# Mutating a minibinder against a Deinococcus response regulator

A phenylalanine on a helix near the target's C-terminus is the landmark of this site, lying between hydrophobic side chains and a charged rim. The target is a response regulator receiver domain-containing protein from Deinococcus, and the binder is a helical miniprotein of 90 residues.

Target sequence: MTLDPREFPRHILLVEDNDDDVMLAQRALAERGATQVTAVTRAAQALDYLYRRGEYADRAEDDPALVVLDLSLPDGSGLDVLRQLQNDPRMRHIPVVVLTVSEKDADRSESYAAGASVFLQKPVQYQDFVATMRAIGRFWRDLQFGEEEGS

Starting binder: MGEARRRLVEFVSKTKNRRLKRTKRYIEEDPFLTMLFVVVAVFYFGPRRRNRRELIELLKLLYEVAVEEGASPELLRVIREKIARLEAMQ

This is the structural model for those sequences.
Amino acid sequence: MTLDPREFPRHILLVEDNDDDVMLAQRALAERGATQVTAVTRAAQALDYLYRRGEYADRAEDDPALVVLDLSLPDGSGLDVLRQLQNDPRMRHIPVVVLTVSEKDADRSESYAAGASVFLQKPVQYQDFVATMRAIGRFWRDLQFGEEEGS
Amino acid sequence: MGEARRRLVEFVSKTKNRRLKRTKRYIEEDPFLTMLFVVVAVFYFGPRRRNRRELIELLKLLYEVAVEEGASPELLRVIREKIARLEAMQ
């Protein structure tokens, strides 16, 4: 079993409208930094980014390796982003993690039905949110940069 | 922790792959990080000629973990398809 760091996309798309959460997530996810974190604040921007449309028509970067998506966005529910990506075979190769304040079991069930790979409730306390984002970042980095046992 | 997750911890503990060994603590501590590991392995781990059997064994354990954690039908299908492709390479 191998994970080739040169082939592992290092790009996370964060879809989140809260500027403080964006700043903290970007810092924590990119800590010791090989991971690019692109942030957009609206569902329409997320779709334009992923489909290379509108203001992102000339996007040169490879597709994100992971989308971190808040369900509560100013221009609509993040579930619509999920449903659109799931219905398009060209986009199903990008895993989506939902990260939301919602406590409702229905939101977890609807996210999974819409194609989310993972559902995470945002921690209430800021310290716990930062710790979670740092844990994700360290986990992601350990998979990219740990020594591979030989071939 | 659930039975499938415990078996996954045991599997990663015994591997010679140093990156995979490092995942043990994340799998032990947090079901969310366990599911993130499932996602990474399903979407980004590839076979090498010496490691294909180990990858198949890992993916079968990850499938059981995904079922135990209530993962989406789409993720379960993607895991099954990857296992089938790797087995067909024999």
């Amino acid at each position: 079993m191998t994970l080739d760091p040169r082939e592992f996309p290092r790009h996370i798309l964060l879809v989140e409208d809260n500027d403080d959460d964006v700043m903290l997530a970007q810092r924590a996810l990119a800590e010791r930094g090989a991971t690019q974190v692109t942030a957009v604040t609206r569902a329409a921007q997320a779709l334009d980014y992923l489909y290379r449309r509108g203001e992102y028509a000339d996007r040169a970067e490879d597709d994100p390796a992971l989308v971190v998506l808040d369900l509560s966005l100013p221009d609509g529910s993040g579930l619509d982003v999920l449903r659109q990506l799931q219905n398009d075979p060209r986009m199903r190769h990008i895993p989506v993690v939902v990260l939301t304040v919602s406590e409702k079991d229905a939101d977890r069930s609807e996210s999974y039905a819409a194609g989310a790979s993972v559902f995470l409730q945002k921690p209430v306390q800021y310290q716990d949110f930062v710790a979670t984002m740092r844990a994700i970042g360290r986990f992601w980095r350990d998979l990219q940069f740990g020594e591979e046992e030989g071939s | 922790m659930g039975e499938a997750r415990r078996r996954l911890v045991e599997f990663v503990s015994k591997t010679k792959n140093r990156r995979l060994k490092r995942t043990k603590r994340y799998i032990e501590e947090d079901p969310f990080l366990t599911m993130l590991f499932v996602v990474v392995a399903v979407f980004y781990f590839g076979p090498r000629r010496r490691n294909r059997r180990e990858l198949i064994e890992l993916l079968k354990l990850l499938y059981e973990v995904a079922v135990e954690e209530g993962a989406s039908p789409e993720l379960l299908r993607v895991i099954r398809e990857k296992i089938a492709r790797l087995e067909a390479m024999q």

All structures and outcomes here come from a prediction model rather than measurement, so real binding may differ.

The landmark is target Phe139. The binder's third helix runs past it, covering target Val97, Val118, Leu120 and Ile136 at one end and reaching Phe8, Ala65 and Pro95 at the other. Every mutation is in the binder, and each candidate is compared with the parent sequence, meaning the best design so far.

## Arg22Leu and Tyr44Ile

With Arg22Leu and Tyr44Ile, predicted affinity is much lower. In the parent sequence, Arg22 on helix 2 touches target Gly146, while Tyr44 on helix 3 rests against target Phe8, Pro9 and Ala65 and hydrogen bonds to the Ala65 backbone. Isoleucine cannot make that side-chain bond, but the candidate cannot be placed reliably, and neither mutation can be blamed alone.

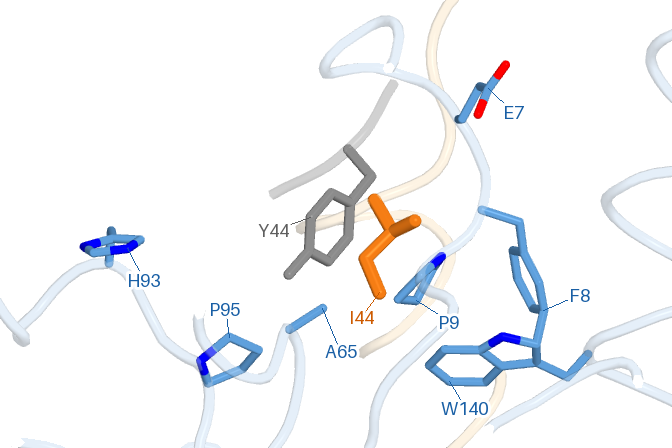
Tyr44Ile, with the old side chain gray, the new one orange and target residues, including Phe8, Pro9 and Ala65, blue. Here and below, any dashes link polar atoms that lie close in one sampled model; a bond that most other predictions lack is treated as absent in the text.

## Phe32Val and Leu75Tyr

Combining Phe32Val with Leu75Tyr is predicted to be severely damaging. Phe32, on helix 3, spans target Val97, Val118, Leu120 and Ile136, whereas valine reaches only Leu120. Position 75 on helix 5 grazes target Ser117 either way, so lost hydrophobic coverage at 32 seems the likelier cause.

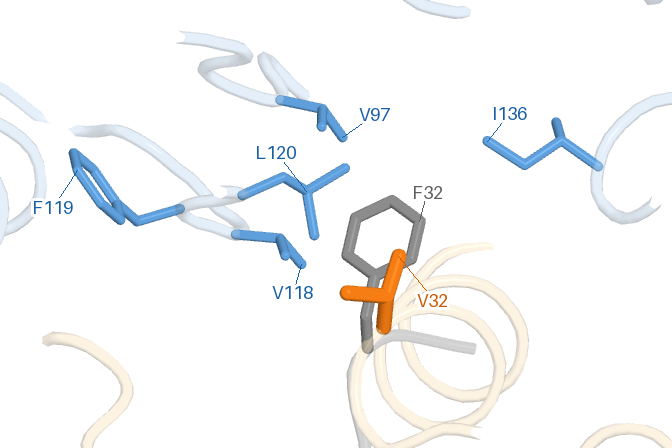
Phe32Val beside target Val97, Val118, Leu120 and Ile136.

## Glu74Ala

Glu74Ala outperforms the parent sequence in silico and is carried forward. The glutamate on helix 5 forms a salt bridge with target Arg92, while alanine only brushes target Gly115. Binder Arg77 also stops crowding target Arg92. Exposed salt bridges often contribute little, so relief of that repulsion may outweigh the loss.

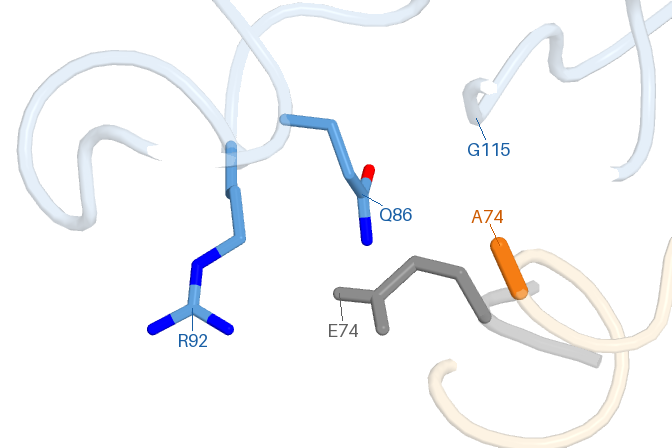
Glu74Ala near target Gln86, Arg92 and Gly115.

## Tyr44Leu and Phe45Leu

The Tyr44Leu and Phe45Leu pair is predicted to diminish binding. Leu44 settles against target Leu3, Phe8 and Trp140, giving up the bond to Ala65. In the following loop, Phe45 lies against target Met1 and Leu3, but Leu45 hardly reaches the target. The binder shifts and loses its Asn17 and Arg19 hydrogen bonds, suggesting that hydrophobicity alone cannot replace these rings.

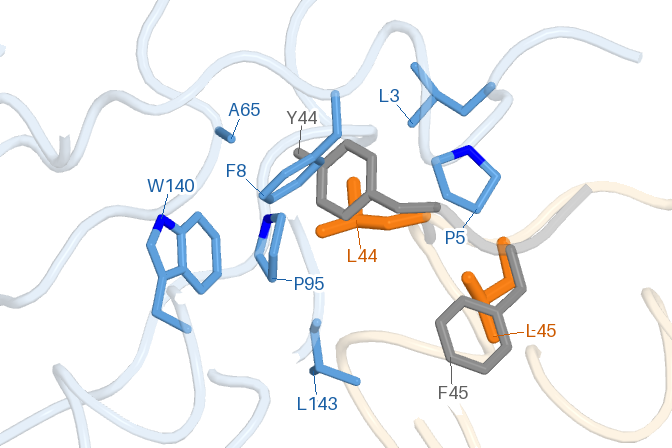
Tyr44Leu and Phe45Leu among target Leu3, Phe8, Ala65 and Trp140.

## Arg48Leu and Ser72Asn

Arg48Leu with Ser72Asn is far inferior by the score. The contacts at these loop positions explain little: Arg48 has only a glancing touch on target Thr2 to lose, and Asn72 keeps serine's contacts with target Tyr112 and the Ala116 backbone. Elsewhere, binder Asn17 loses its hydrogen bond to target Met1, and binder Leu33 leaves target Ile136.

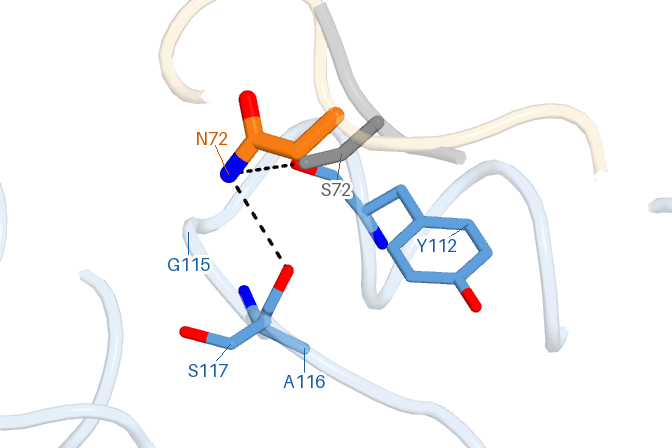
Ser72Asn next to target Tyr112, Ala116 and Ser117.

## Thr23Val and Val78Glu

Thr23Val and Val78Glu together are predicted to boost binding, and both enter the parent sequence. Thr23 on helix 2 scarcely meets target Phe139 and Leu143, while valine packs against both, and binder Leu33 also gains contact with target Phe139. Swapping a hydroxyl for a methyl plausibly suits this nonpolar patch. Position 78 on helix 5 has no consistent target contact before or after, though an indirect contribution is possible.

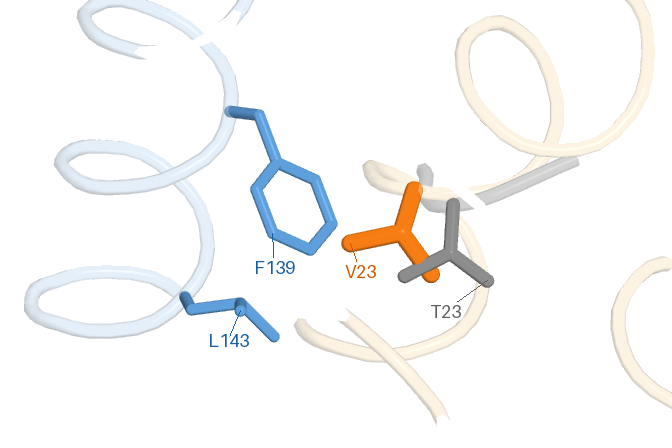
Thr23Val facing target Phe139 and Leu143.

## Leu33Gly and Val40Gln

The candidate carrying Leu33Gly and Val40Gln underperforms badly in silico, with no dependable binding arrangement. On helix 3 of the parent sequence, Leu33 covers target Ala135, Ile136 and Phe139, and Val40 meets target Phe8, Trp140 and Leu143. Glycine removes a side chain and tends to loosen helices, while glutamine brings an amide into greasy surroundings. Either could be responsible.

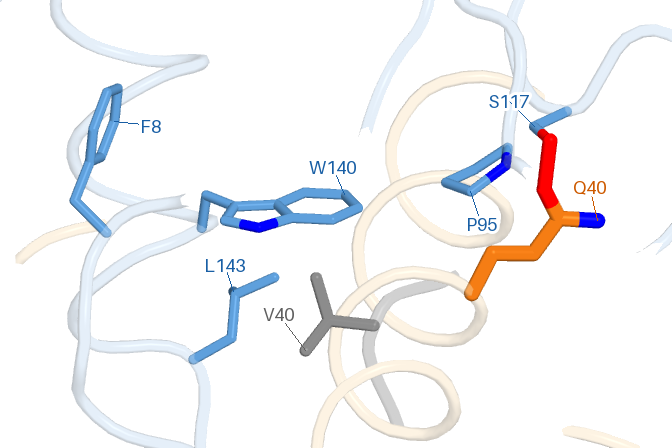
Val40Gln among target Phe8, Trp140 and Leu143.

## Arg19His and Phe37Val

After Arg19His and Phe37Val, predicted affinity is far lower, and the binder's placement is uncertain. Arg19 on helix 2 normally leans on target Leu143 and hydrogen bonds to its backbone, while Phe37 on helix 3 covers target Phe139 and Leu143. Both replacements are shorter and may fail to reach those partners.

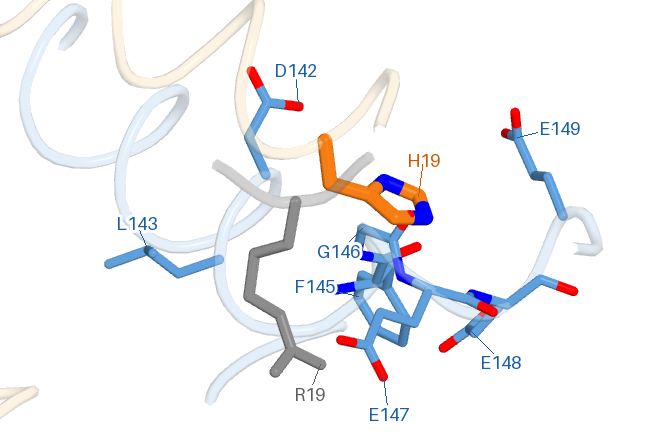
Arg19His, laid onto the parent's pose, near target Asp142, Leu143 and Glu147.

## Tyr26His

Tyr26His is predicted to be tolerated, ranking about level with the parent sequence, which stays unchanged. Histidine at this helix 2 position keeps the packing against target Arg138 and Phe139 and the hydrogen bond to Asp142. Tyrosine's additional bond to the target's Arg138 backbone and its packing against Asp142 appear dispensable.

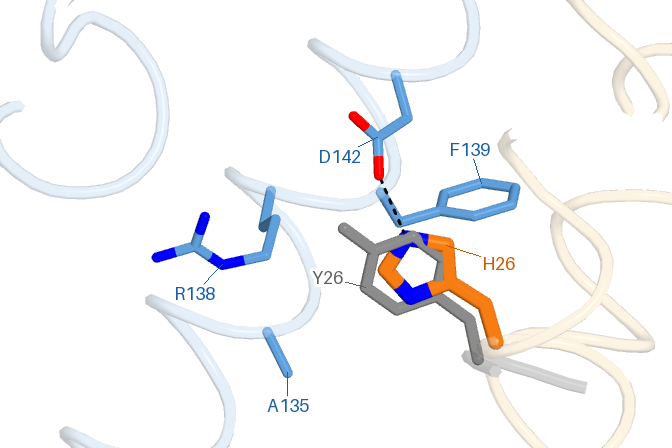
Tyr26His beside target Arg138, Phe139 and Asp142.

## Val40Leu and Phe45Glu

Val40Leu plus Phe45Glu is predicted to diminish binding sharply. Leu40 retains target Trp140 and Leu143 but loses Phe8, and position 45 trades a faint touch on target Leu3 for one on Phe8. The binder moves, shedding contacts at its positions 19, 23 and 43. Extra bulk at 40 or a new charge near the target's hydrophobic residues could account for this.

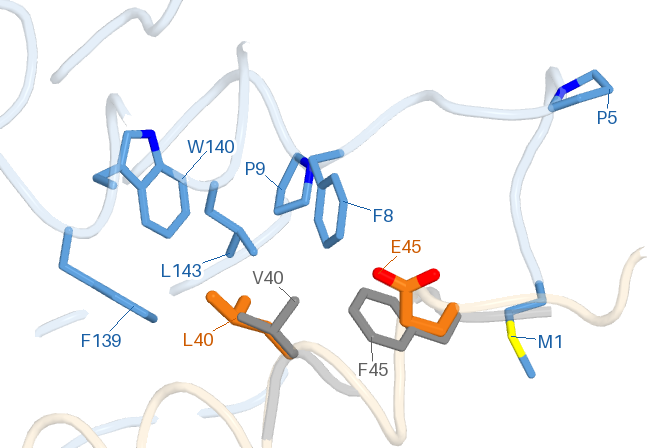
Val40Leu and Phe45Glu near target Phe8, Trp140 and Leu143.

## Tyr44Phe and Phe45Pro

By the score, Tyr44Phe with Phe45Pro is inferior. Phe44 still sits against target Pro9 and Ala65 but lacks the hydroxyl that bonds to the backbone there. Pro45 skims target Arg6, where Phe45 skims Leu3, and binder Arg19 releases target Leu143. The missing hydroxyl may matter, although proline could also reshape the loop.

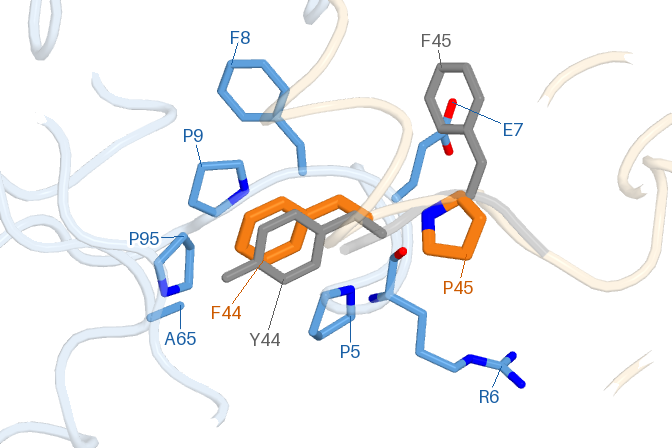
Tyr44Phe and Phe45Pro alongside target Arg6, Phe8, Pro9 and Ala65.

## Phe32Leu and Tyr44Lys

Phe32Leu and Tyr44Lys are predicted to be highly damaging as a pair. Leu32 keeps only target Leu120 from the patch that phenylalanine covers. Lys44 touches target Phe8 and has no bond to Ala65. The binder changes position, probably because both ends of helix 3 are disturbed at once.

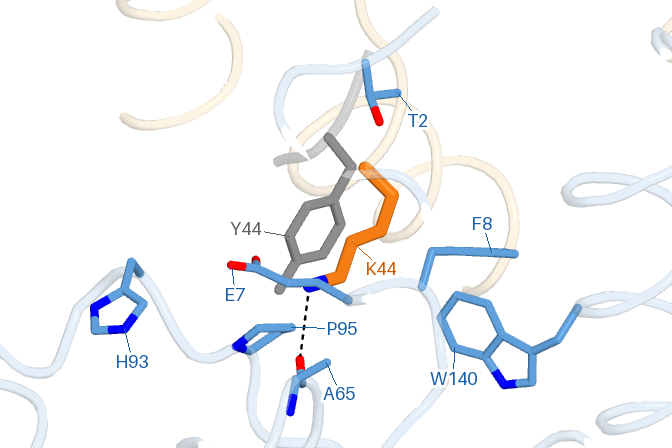
Tyr44Lys near target Phe8, Ala65 and Pro95.

## Leu36Pro and Phe43Tyr

Pairing Leu36Pro with Phe43Tyr gives much lower predicted affinity. Leu36 presses against target Phe139, which proline hardly reaches, whereas Tyr43 keeps phenylalanine's contacts with target His93 and Pro95. The binder shifts, and its Phe32 loses target Val97, Val118 and Ile136. Proline is the stronger suspect, since it breaks backbone hydrogen bonding in the middle of helix 3.

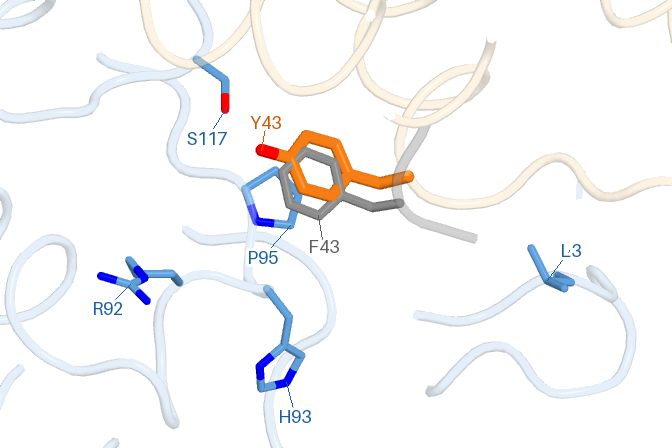
Phe43Tyr next to target His93 and Pro95.

## Arg19Ile and Phe43Tyr

In silico, the Arg19Ile and Phe43Tyr candidate underperforms by a wide margin. Ile19 touches target Glu147 in place of Leu143, and its side chain cannot donate arginine's hydrogen bond. With the binder displaced, Tyr43 holds target Pro95 but loses His93. The lost bond is a reasonable explanation, yet both candidates containing Tyr43 fare poorly, so its hydroxyl may also be costly.

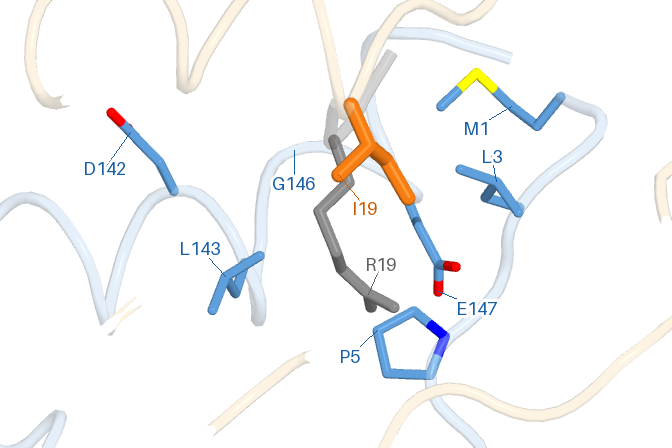
Arg19Ile near target Leu143, Gly146 and Glu147.

## Leu36Thr

Leu36Thr alone is predicted to be strongly damaging. Threonine still meets target Phe139 and even adds Trp140, but binder Arg19 and Val40 both lose target Leu143. A short, polar, beta-branched residue probably fits poorly in this hydrophobic centre and supports the helix less well than leucine.

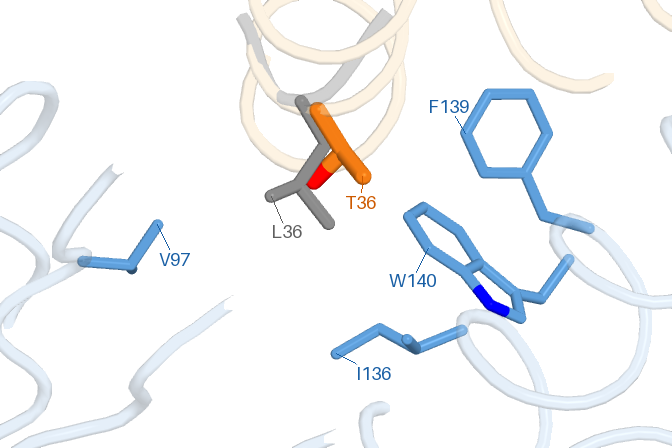
Leu36Thr among target Val97, Ile136, Phe139 and Trp140.

## Tyr26His and Phe32Met

Tyr26His combined with Phe32Met is predicted to be advantageous and becomes the parent sequence. His26 packs against target Arg138, Phe139 and Asp142 and keeps the hydrogen bond to Asp142. Met32 retains target Leu120 and Ile136, gives up Val97 and Val118, and adds Thr132. Binder Leu36 picks up target Val97, and binder Arg18 forms a salt bridge with target Glu149.

Because Tyr26His alone is neutral on the same parent sequence, the gain points to Met32, at least alongside histidine. Its long, flexible chain may help by reaching target Ile136, which valine and leucine at this position both miss, while letting its neighbours settle.

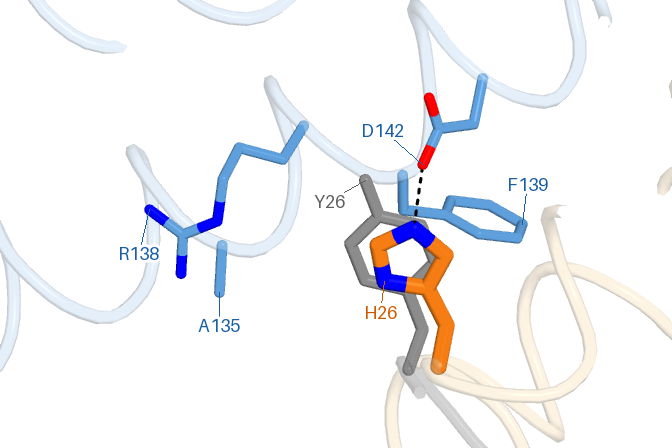
Tyr26His alongside target Ala135, Arg138, Phe139 and Asp142.

## Lys21Arg and Phe43Lys

For Lys21Arg with Phe43Lys, predicted affinity is lower. Position 21 on helix 2 makes no lasting target contact with either residue. Lys43 preserves the contacts with target His93 and Pro95 and adds a hydrogen bond to the Arg92 backbone. However, the binder shifts, pulling its Met32 off target Leu120 and Thr132 and its Leu36 off target Ile136. The new bond apparently does not repay that lost packing.

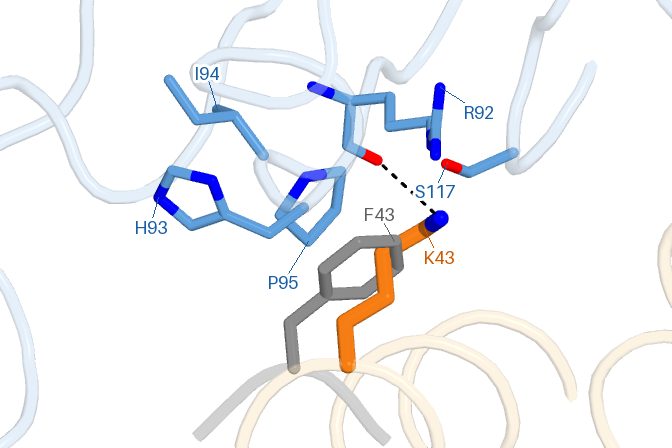
Phe43Lys beside target Arg92, His93 and Pro95.

## The resulting design

The best design carries Thr23Val, Tyr26His, Phe32Met, Glu74Ala and Val78Glu. It is far superior to the start by the score, and its interface is predicted with confidence.

Final binder: MGEARRRLVEFVSKTKNRRLKRVKRHIEEDPMLTMLFVVVAVFYFGPRRRNRRELIELLKLLYEVAVEEGASPALLREIREKIARLEAMQ

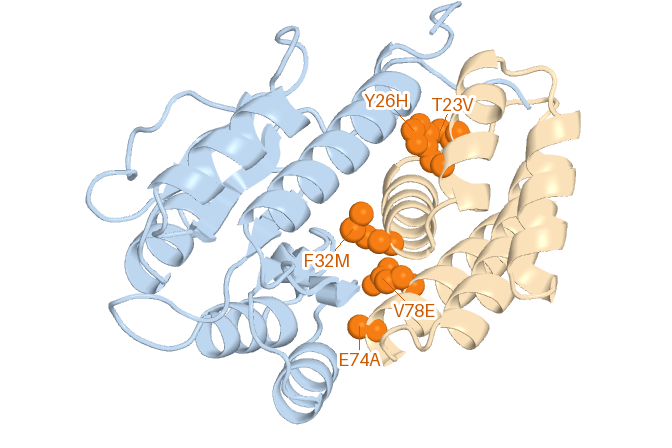
The final complex, with the target pale blue, the binder pale orange and side chains that differ from the start as orange spheres.

## What this target wants from a binder

The predictions favor a continuous hydrophobic face against target Ile136, Phe139, Trp140 and Leu143, supplied by binder Val23, Leu33, Leu36, Phe37 and Val40. The case for Leu36 is the most direct, as most other mutations come in pairs. Binder position 32 does best with a nonpolar side chain long enough to bridge target Leu120 and Ile136, preferably methionine.

Around that core, the favored binder has Phe43 against target His93 and Pro95, Tyr44 bonded to the target's Ala65 backbone, and Arg19 bonded to the target's Leu143 backbone. Either tyrosine or histidine at binder position 26 can hydrogen bond to target Asp142. Alanine is preferred to glutamate at binder position 74, although binder Arg77 again lies near target Arg92 in the final design, leaving the reason uncertain.

The predictions argue against glycine, proline or polar residues on the contact face of helix 3, and against replacing the binder's rings at 44 and 45 together. They also disfavor a new polar contact at the rim when it comes at the expense of packing in the core.